# Side-chain changes in a minibinder against leucyl/phenylalanyl-tRNA--protein transferase

The target is bacterial leucyl/phenylalanyl-tRNA--protein transferase, which moves leucine or phenylalanine from tRNA onto the N-termini of proteins. The site of interest is a group of strands bordered by loops and short helical stretches.

Target sequence: MAVYMLNEDIVFPAPELADEDGLLAVGGDLSIERLILAYVNGIFPWYGEDDDILWWCPKKRFIIKPEKIKISKSMKKILRNGGFQVKFDEDFSAVISNCKELREDKEGTWINNDMKEAYINLFDHGFASSVETYKDGELVGGLYGVKIGKCFFGESMFSKVSNASKVALITLAKRLEEEGFQFIDCQMYTSHLESMGGEFVEWNTFKEMIKKGIGDSE

The starting minibinder has 90 residues: MTRKEKALKLAEKISYSLAKNALNIQAYIKAAEKGKDTVPPATDGPSFQPSSVSKEEHLENLAEAMENTVKILQKLIDVLEGKDNDDDDQ

Predicted structure:
């Protein structure tokens, strides 16, 4: 089977050509233009340090519709009484750095710095957002993602104390519901996100949700 | 969809959910055996999830996942008894 090799042209093969695991293409770059083109087509990069850039588009997408976020009874108490303060876009660099640091503890392997720099660049240009969870003045959790139109594509989250990332996700979902967002993209299934209201959507439905969220310009 | 087809889909979902719950129990046990204060995800991959969570949060997440499995089982029972939404006489 041929592997789709990207070059300097800002293009992707049709997302439907992704393989069974969701791998679509190799190479290219992490320029703002290519990243925006990727996300508006349901494509995202994910690769290890020293690897070529890998681009993914899973055949089934896992999302949270903001209005369908599930908040357990215990989380309702924590949101009221847990002493957490949530901010948006306060310290994107600190959020992505914590996500990178905690992932490295799993296997002792660094997440590549090129992706970190690229997503900070997206934030600086208004195409990414972060949610920060503070307790007693300290950053104890958070998440970040790509935000284009009314689409939020979740990238990663971290939690240094119990429930800090859940507080961030619930607060994000409530804000995005108020603002009329189509989805929080979770990429692939986890039981954690299913317990919080995650659901599979068919590719054609997801594609139409992206179109609606960006605004039909065609 | 027939009642049998609805029941089979729910049963498959229960089986999948139980398998994932078992993997998350094993992830907790491995972290505890290593003296870790946090539990990594049972599988790594391109997914919007914490890279690690506290042992307390992991158990809370697992309890919620098990509650969802029970809810799916209750729905399966309703389908088999003919009490699902397709049989609602309101």
């Amino acid at each position: 089977m041929a592997v789709y090799m990207l070059n300097e042209d800002i293009v992707f093969p049709a997302p439907e050509l992704a393989d069974e695991d969701g791998l679509l293409a190799v190479g290219g770059d992490l320029s703002i233009e290519r990243l925006i083109l990727a996300y508006v087509n349901g494509i995202f990069p994910w690769y290890g340090e020293d690897d070529d850039i890998l681009w993914w588009c899973p055949k089934k997408r896992f999302i949270i519709k903001p209005e369908k976020i599930k908040i357990s009874k215990s989380m309702k108490k924590i949101l009221r009484n847990g002493g957490f303060q949530v901010k948006f876009d306060e310290d994107f660099s600190a959020v992505i750095s914590n996500c990178k640091e905690l992932r490295e503890d799993k296997e002792g392997t660094w997440i590549n710095n090129d992706m970190k720099e690229a997503y900070i660049n997206l934030f600086d240009h208004g195409f990414a957002s972060s949610v920060e969870t503070y307790k007693d003045g300290e950053l104890v959790g958070g998440l970040y993602g790509v935000k284009i139109g009314k689409c939020f594509f979740g990238e990663s989250m971290f939690s240094k104390v119990s429930n800090a990332s859940k507080v961030a996700l619930i607060t994000l979902a409530k804000r995005l519901e108020e603002e009329g967002f189509q989805f929080i993209d979770c990429q692939m299934y986890t039981s954690h996100l299913e317990s919080m209201g995650g659901e599979f959507v068919e590719w054609n439905t997801f594609k139409e949700m992206i179109k609606k969220g960006i605004g039909d310009s065609e | 969809m027939t009642r049998k087809e609805k029941a089979l889909k729910l049963a498959e979902k229960i089986s999948y959910s139980l398998a994932k719950n078992a993997l998350n129990i094993q992830a907790y046990i491995k972290a505890a055996e290593k003296g870790k204060d946090t539990v990594p995800p049972a599988t790594d991959g391109p997914s919007f999830q914490p890279s690690s969570v506290s042992k307390e949060e992991h158990l809370e997440n697992l309890a919620e996942a098990m509650e969802n499995t029970v809810k799916i089982l209750q729905k399966l029972i309703d389908v088999l008894e003919g009490k699902d939404n397709d049989d609602d006489d309101q």

All structures and binding outcomes here are computational estimates, and none has been measured. Each round alters the best binder so far, the incumbent, and is judged against it.

## Round 1: p.Phe48Pro

The modeled complex suggests that p.Phe48Pro, in a binder loop, loosens binding. Proline removes an aromatic ring and a backbone NH, but neither version can be placed reliably on the target, so contacts cannot explain the loss. The starting design remains the incumbent.

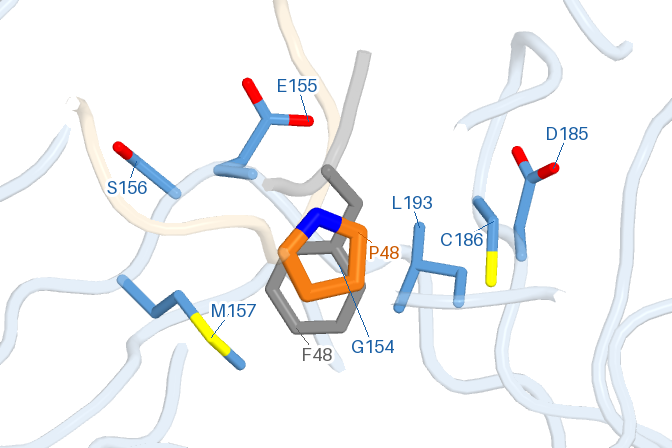
Binder p.Phe48Pro with target Gly154, Met157 and Cys186; in close-ups the old side chain is gray, the new one orange and target residues blue. These views use one predicted model apiece and draw its polar contacts as dashes; the description keeps to bonds found in a majority of the models.

## Round 2: p.Lys71Glu

The predicted grip of the p.Lys71Glu variant tightens greatly. The binder now has a credible placement, with Glu71, on helix 2, just grazing target Lys70. Reversing the charge plausibly replaces repulsion between two lysines with an attraction, which needs no close packing. The change is carried forward.

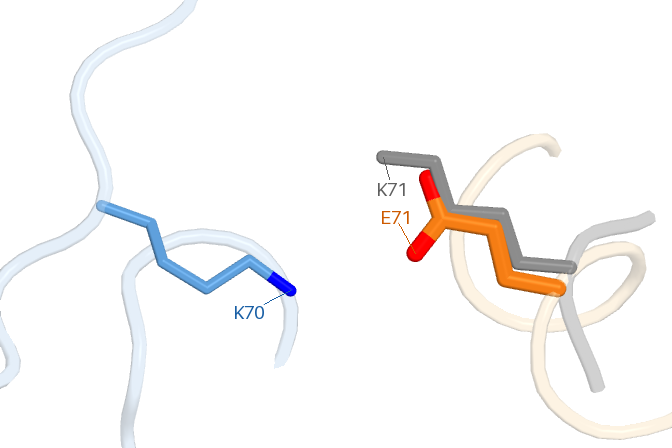
Binder p.Lys71Glu with target Lys70.

## Round 3: p.Pro41Glu

With p.Pro41Glu, computed binding comes out about equal to the incumbent's. The loop proline has no consistent partner, and glutamate only brushes target Thr190. Binder Gln49 also picks up Thr190, and binder Phe48 reaches target Phe152, without evident benefit. Pro41 stays.

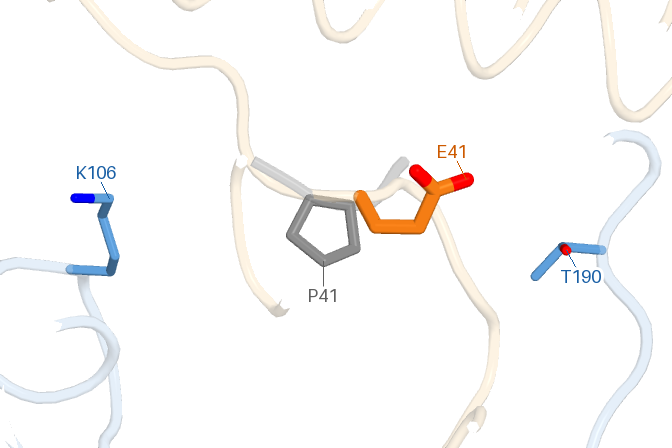
Binder p.Pro41Glu with target Lys106 and Thr190.

## Round 4: p.Glu64Phe

With p.Glu64Phe, predicted affinity falls. Glu64, on helix 2, hydrogen-bonds to target Ser72, whereas the ring lies against target Lys70, Ile71, Ser72 and Ser195. Meanwhile binder Asn21 and Ala65 lose target Ser191, and binder Ser47 loses its hydrogen bond to the target's Met188 backbone. Bulk in this largely polar patch may nudge the binder out of position, and Glu64 is retained.

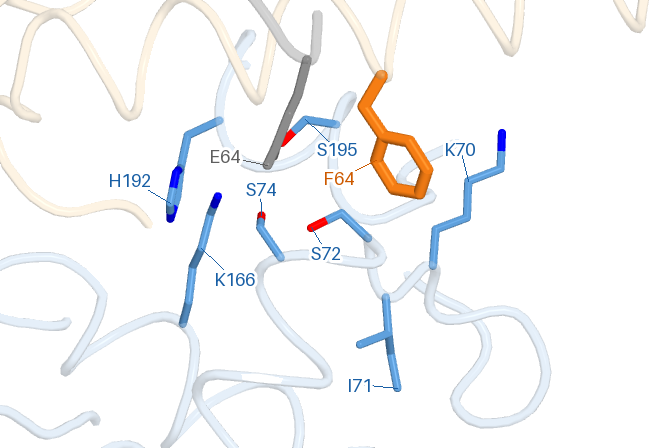
Binder p.Glu64Phe with target Lys70, Ile71, Ser72 and Ser195.

## Round 5: p.Lys13Arg

In the model, p.Lys13Arg seems to help binding. Lys13, on helix 1, makes no lasting contact, but arginine forms a salt bridge with target Glu194. Since the charge is unchanged, the gain probably reflects the longer reach and broader hydrogen-bonding edge of the guanidinium group. Arg13 joins the incumbent.

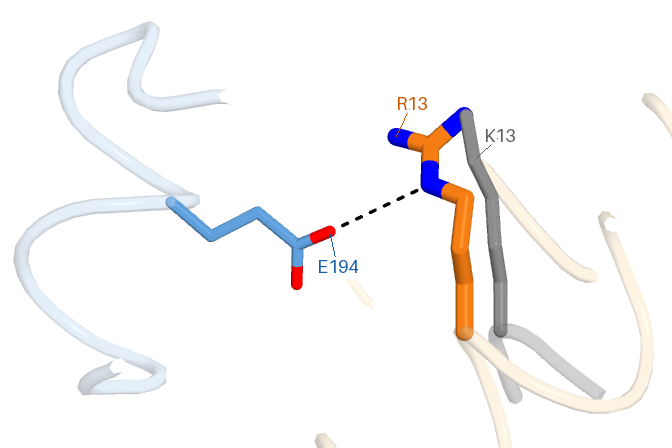
Binder p.Lys13Arg with target Glu194.

## Round 6: p.Ser17Phe

The modeled complex suggests that p.Ser17Phe loosens binding severely. On helix 1, serine lightly meets target Tyr189, Ser191 and Glu194, while phenylalanine presses against target Tyr189, Glu194 and Phe200. The binder's Arg13 salt bridge disappears, as do the hydrogen bonds from binder Asn21 to target Ser191 and between the backbones of binder Pro46 and target Met188. The ring appears to act as a wedge, and Ser17 stays.

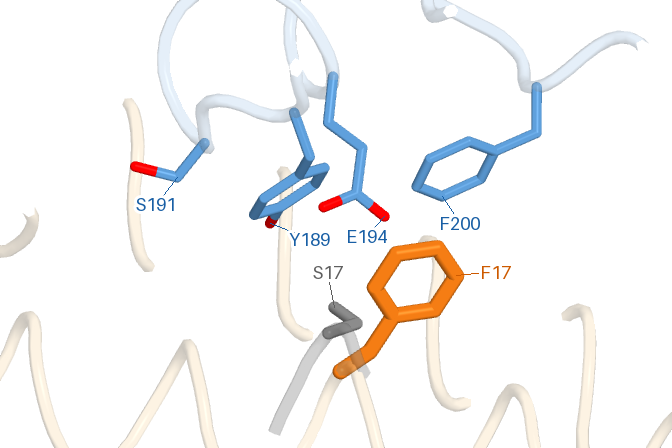
Binder p.Ser17Phe with target Tyr189, Ser191, Glu194 and Phe200.

## Round 7: p.Glu64Lys

The predicted grip of the p.Glu64Lys variant loosens sharply. Lysine gives up the hydrogen bond to target Ser72 and merely skims that residue and the target's Ser74 and Ser195. With target Lys166 nearby, a positive charge is probably unwelcome. New contacts elsewhere, including a salt bridge from binder Lys36 to target Asp105, do not compensate, and the change is dropped.

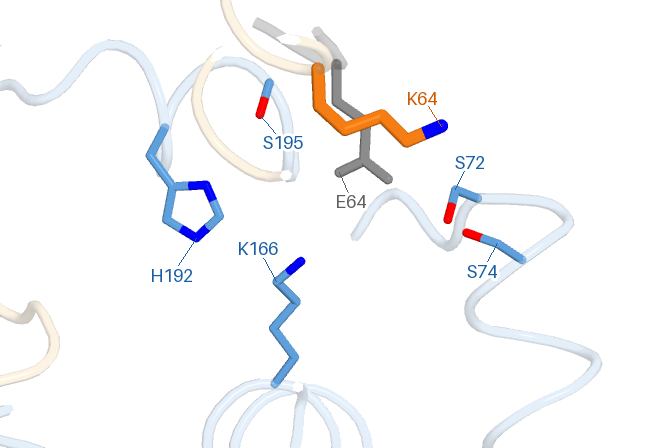
Binder p.Glu64Lys with target Ser72, Ser74, Lys166 and Ser195.

## Round 8: p.Phe48Glu

With p.Phe48Glu, computed binding comes out far weaker. In the incumbent, Phe48 nestles among target strand residues Leu143, Gly154 through Met157, Ile184 and Cys186, and shares a backbone hydrogen bond with Cys186. The glutamate variant has no dependable placement at all. Burying a carboxylate in this largely nonpolar pocket would carry a steep desolvation cost, which may be the reason. Phe48 stays.

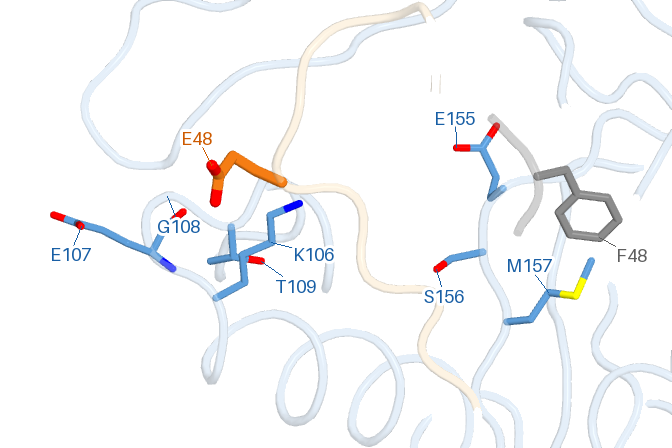
Binder p.Phe48Glu, laid onto the earlier design's pose, with target Lys106 through Thr109 and Glu155 through Met157.

## Round 9: p.Lys20Trp

With p.Lys20Trp, predicted affinity rises. Lys20, on helix 1, rests against target Tyr189 alone, while the indole extends across Tyr189, Thr190 and Ser191. Fuller engagement of this target segment seems to outweigh the loss of packing between binder Glu57 and target Asn163. Trp20 is carried forward.

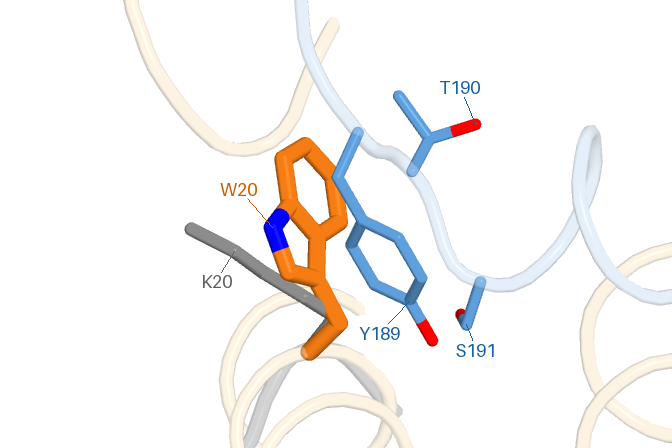
Binder p.Lys20Trp with target Tyr189, Thr190 and Ser191.

## Round 10: p.Phe48Asp

In the model, p.Phe48Asp seems to hurt binding badly. Aspartate only skirts target Gly154 through Met157, losing the ring's contacts with target Leu143, Ile184 and Cys186. Its binder neighbors Pro46 and Ser47 also lose their hydrogen bonds to the target's Met188 backbone. A short, charged side chain apparently neither fills the pocket nor keeps the loop seated, so the incumbent stands.

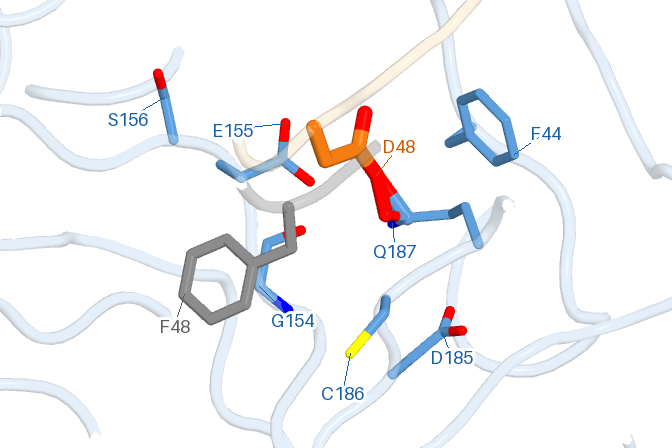
Binder p.Phe48Asp with target Gly154, Glu155, Ser156 and Cys186.

## Round 11: p.Glu60Thr

The modeled complex suggests that p.Glu60Thr leaves binding essentially unchanged. This helix 2 position trades a glancing contact with target Asn163 for an equally faint one with target Lys166. Neither seems to bear much load, and Glu60 is retained.

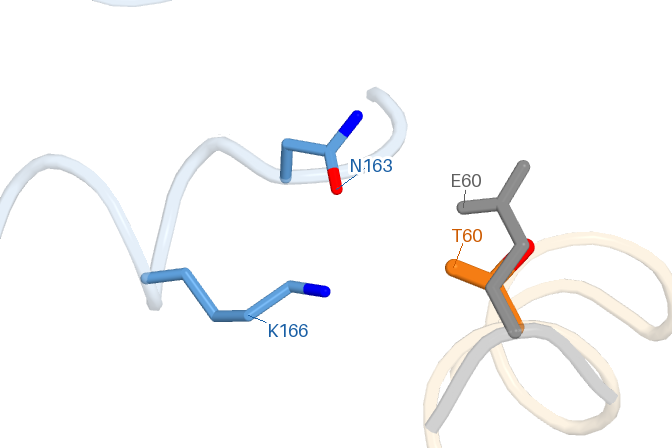
Binder p.Glu60Thr with target Asn163 and Lys166.

## Round 12: p.Pro40Gln and p.Glu64Asp

The predicted grip of the variant carrying p.Pro40Gln and p.Glu64Asp tightens. Loop position 40 has no persistent target contact before or after. In this incumbent Glu64 only brushes target Ser72, Ser74, Lys166, His192 and Ser195, and the shorter aspartate keeps the charge and light contact with Ser72 and Ser195.

Elsewhere, binder Phe48 gains target Leu169, while binder Ser47 loses its hydrogen bond to target Met188. These shifts offer no clear explanation, and neither change can be credited alone. Both are carried forward.

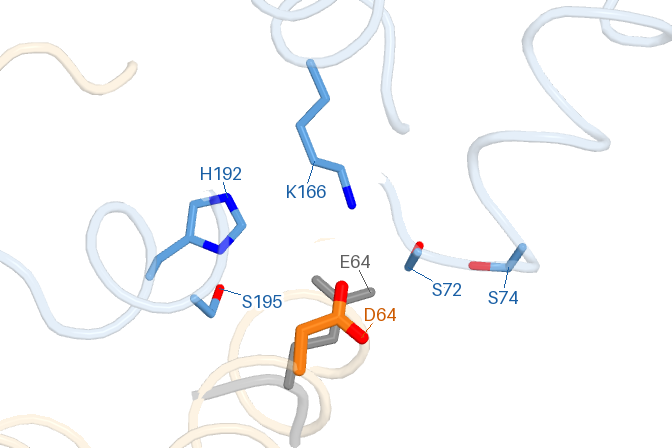
Binder p.Glu64Asp with target Ser72, Ser74, Lys166, His192 and Ser195.

## Round 13: p.Pro50Met

With p.Pro50Met, computed binding comes out much weaker. The loop proline sits against target Met157 and Phe158, whereas methionine keeps Met157 but leaves Phe158 for target Ser165 and His192. Binder Phe48, Ser54 and Glu57 lose their respective contacts with target Leu169, Ser162 and Lys166, and new hydrogen bonds elsewhere do not make up for it. Proline's rigidity probably holds the loop in a shape that fits, and Pro50 stays.

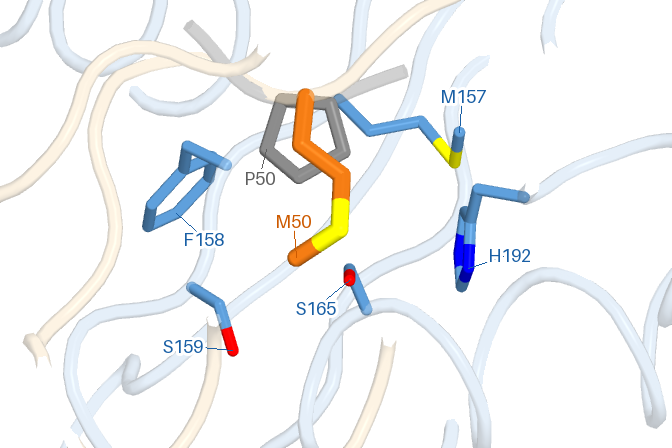
Binder p.Pro50Met with target Met157, Phe158, Ser165 and His192.

## Round 14: p.Ser47His

With p.Ser47His, predicted affinity stays about where it was. Histidine preserves this loop position's packing against target Met188, adds target Thr190 and hydrogen-bonds to the target's Tyr189 backbone. However, binder Pro46 and Phe48 lose their backbone hydrogen bonds to target Met188 and Cys186. Gains and losses appear to cancel, and Ser47 is kept.

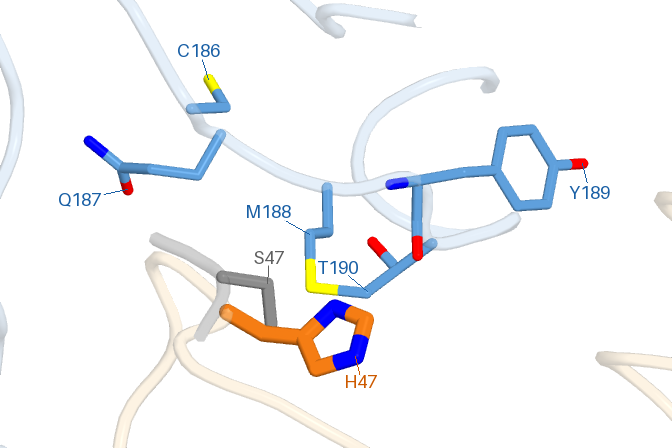
Binder p.Ser47His with target Cys186 through Thr190.

## Round 15: p.Phe48Ser

In the model, p.Phe48Ser seems to hurt binding greatly. Serine retains the backbone hydrogen bond with target Cys186, but the ring's extensive packing shrinks to target Gly154 alone. Because serine is neutral, this suggests that the acidic variants suffer from more than their charge: the pocket needs filling. Phe48 remains.

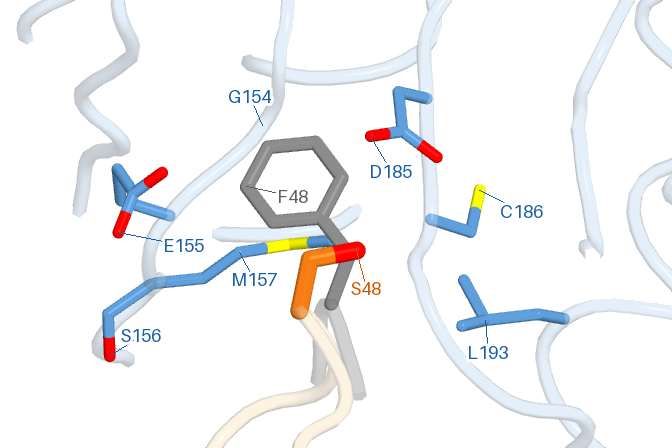
Binder p.Phe48Ser with target Gly154 through Met157 and Cys186.

## Round 16: p.Trp20Asp

The modeled complex suggests that p.Trp20Asp makes little difference to binding. The indole's packing against target Tyr189 and Thr190 gives way to hydrogen bonds with the side chain and backbone of target Ser191. Binder Glu12 and Tyr16 also pick up target Lys60. Polar contacts can apparently stand in for aromatic packing here, but without a net gain Trp20 stays.

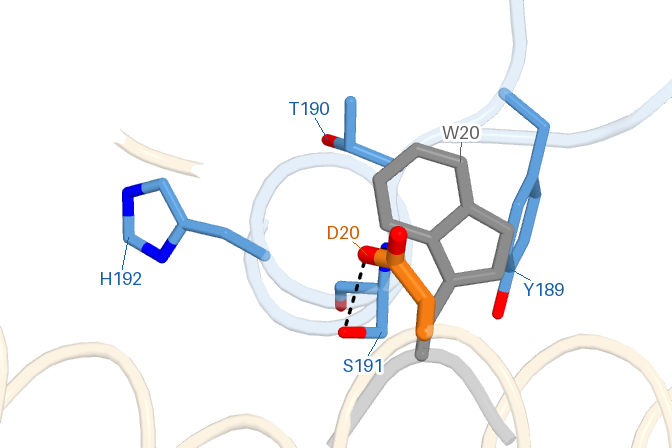
Binder p.Trp20Asp with target Tyr189 through His192.

## Round 17: p.Glu57Lys

The predicted grip of the p.Glu57Lys variant loosens drastically. Glu57, on helix 2, lies against target Ser162 and Lys166 and accepts a hydrogen bond from the target's Asn163 backbone. Lysine cannot accept that bond and puts a positive charge beside Lys166. The likely repulsion may unsettle the wider interface, since binder Trp20, Ser47 and Phe48 all lose some packing. The change is dropped.

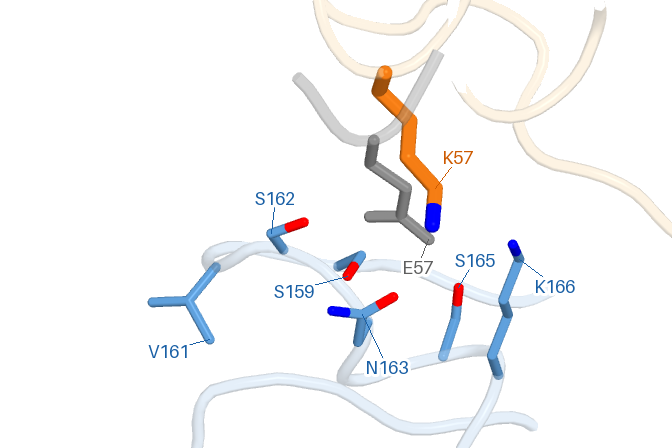
Binder p.Glu57Lys with target Ser162, Asn163 and Lys166.

## The final design and what the target favors

The best design is the incumbent from round 12, which combines p.Lys13Arg, p.Lys20Trp, p.Pro40Gln, p.Glu64Asp and p.Lys71Glu and is predicted to bind far better than the start.

Final sequence: MTRKEKALKLAERISYSLAWNALNIQAYIKAAEKGKDTVQPATDGPSFQPSSVSKEEHLENLADAMENTVEILQKLIDVLEGKDNDDDDQ

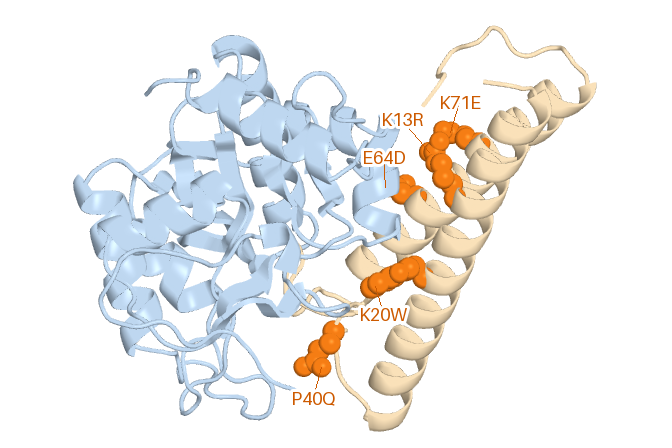
The whole final complex, with the target pale blue, the binder pale orange and side chains that differ from the start as orange spheres.

The predictions favor a binder loop that seats a large hydrophobic side chain against the target's strands. Phe48 fills the pocket lined by target Leu143, Met157, Leu169, Ile184 and Cys186, and proline, serine and both acids fare worse there. Beside it, binder Pro50 is preferred to a flexible methionine, while the backbones of binder Pro46 and Phe48 pair with target Met188 and Cys186.

Along helix 2, the models favor acidic side chains: Glu57 near target Lys166, Glu71 in a salt bridge with target Lys70, and an acid at binder position 64. Binder Asn61 and Asn68 add hydrogen bonds to the same lysines. On helix 1, they favor Arg13 opposite target Glu194, a small residue at 17, and a residue at 20 that engages target Tyr189 through Ser191, whether by tryptophan packing or aspartate hydrogen bonds. Binder positions 41, 47 and 60 each tolerate the one substitution tried.

The predictions argue against lysine at binder positions 57, 64 and 71, and against a bulky ring at 17 or 64, where added packing comes at the expense of polar contacts elsewhere in the interface.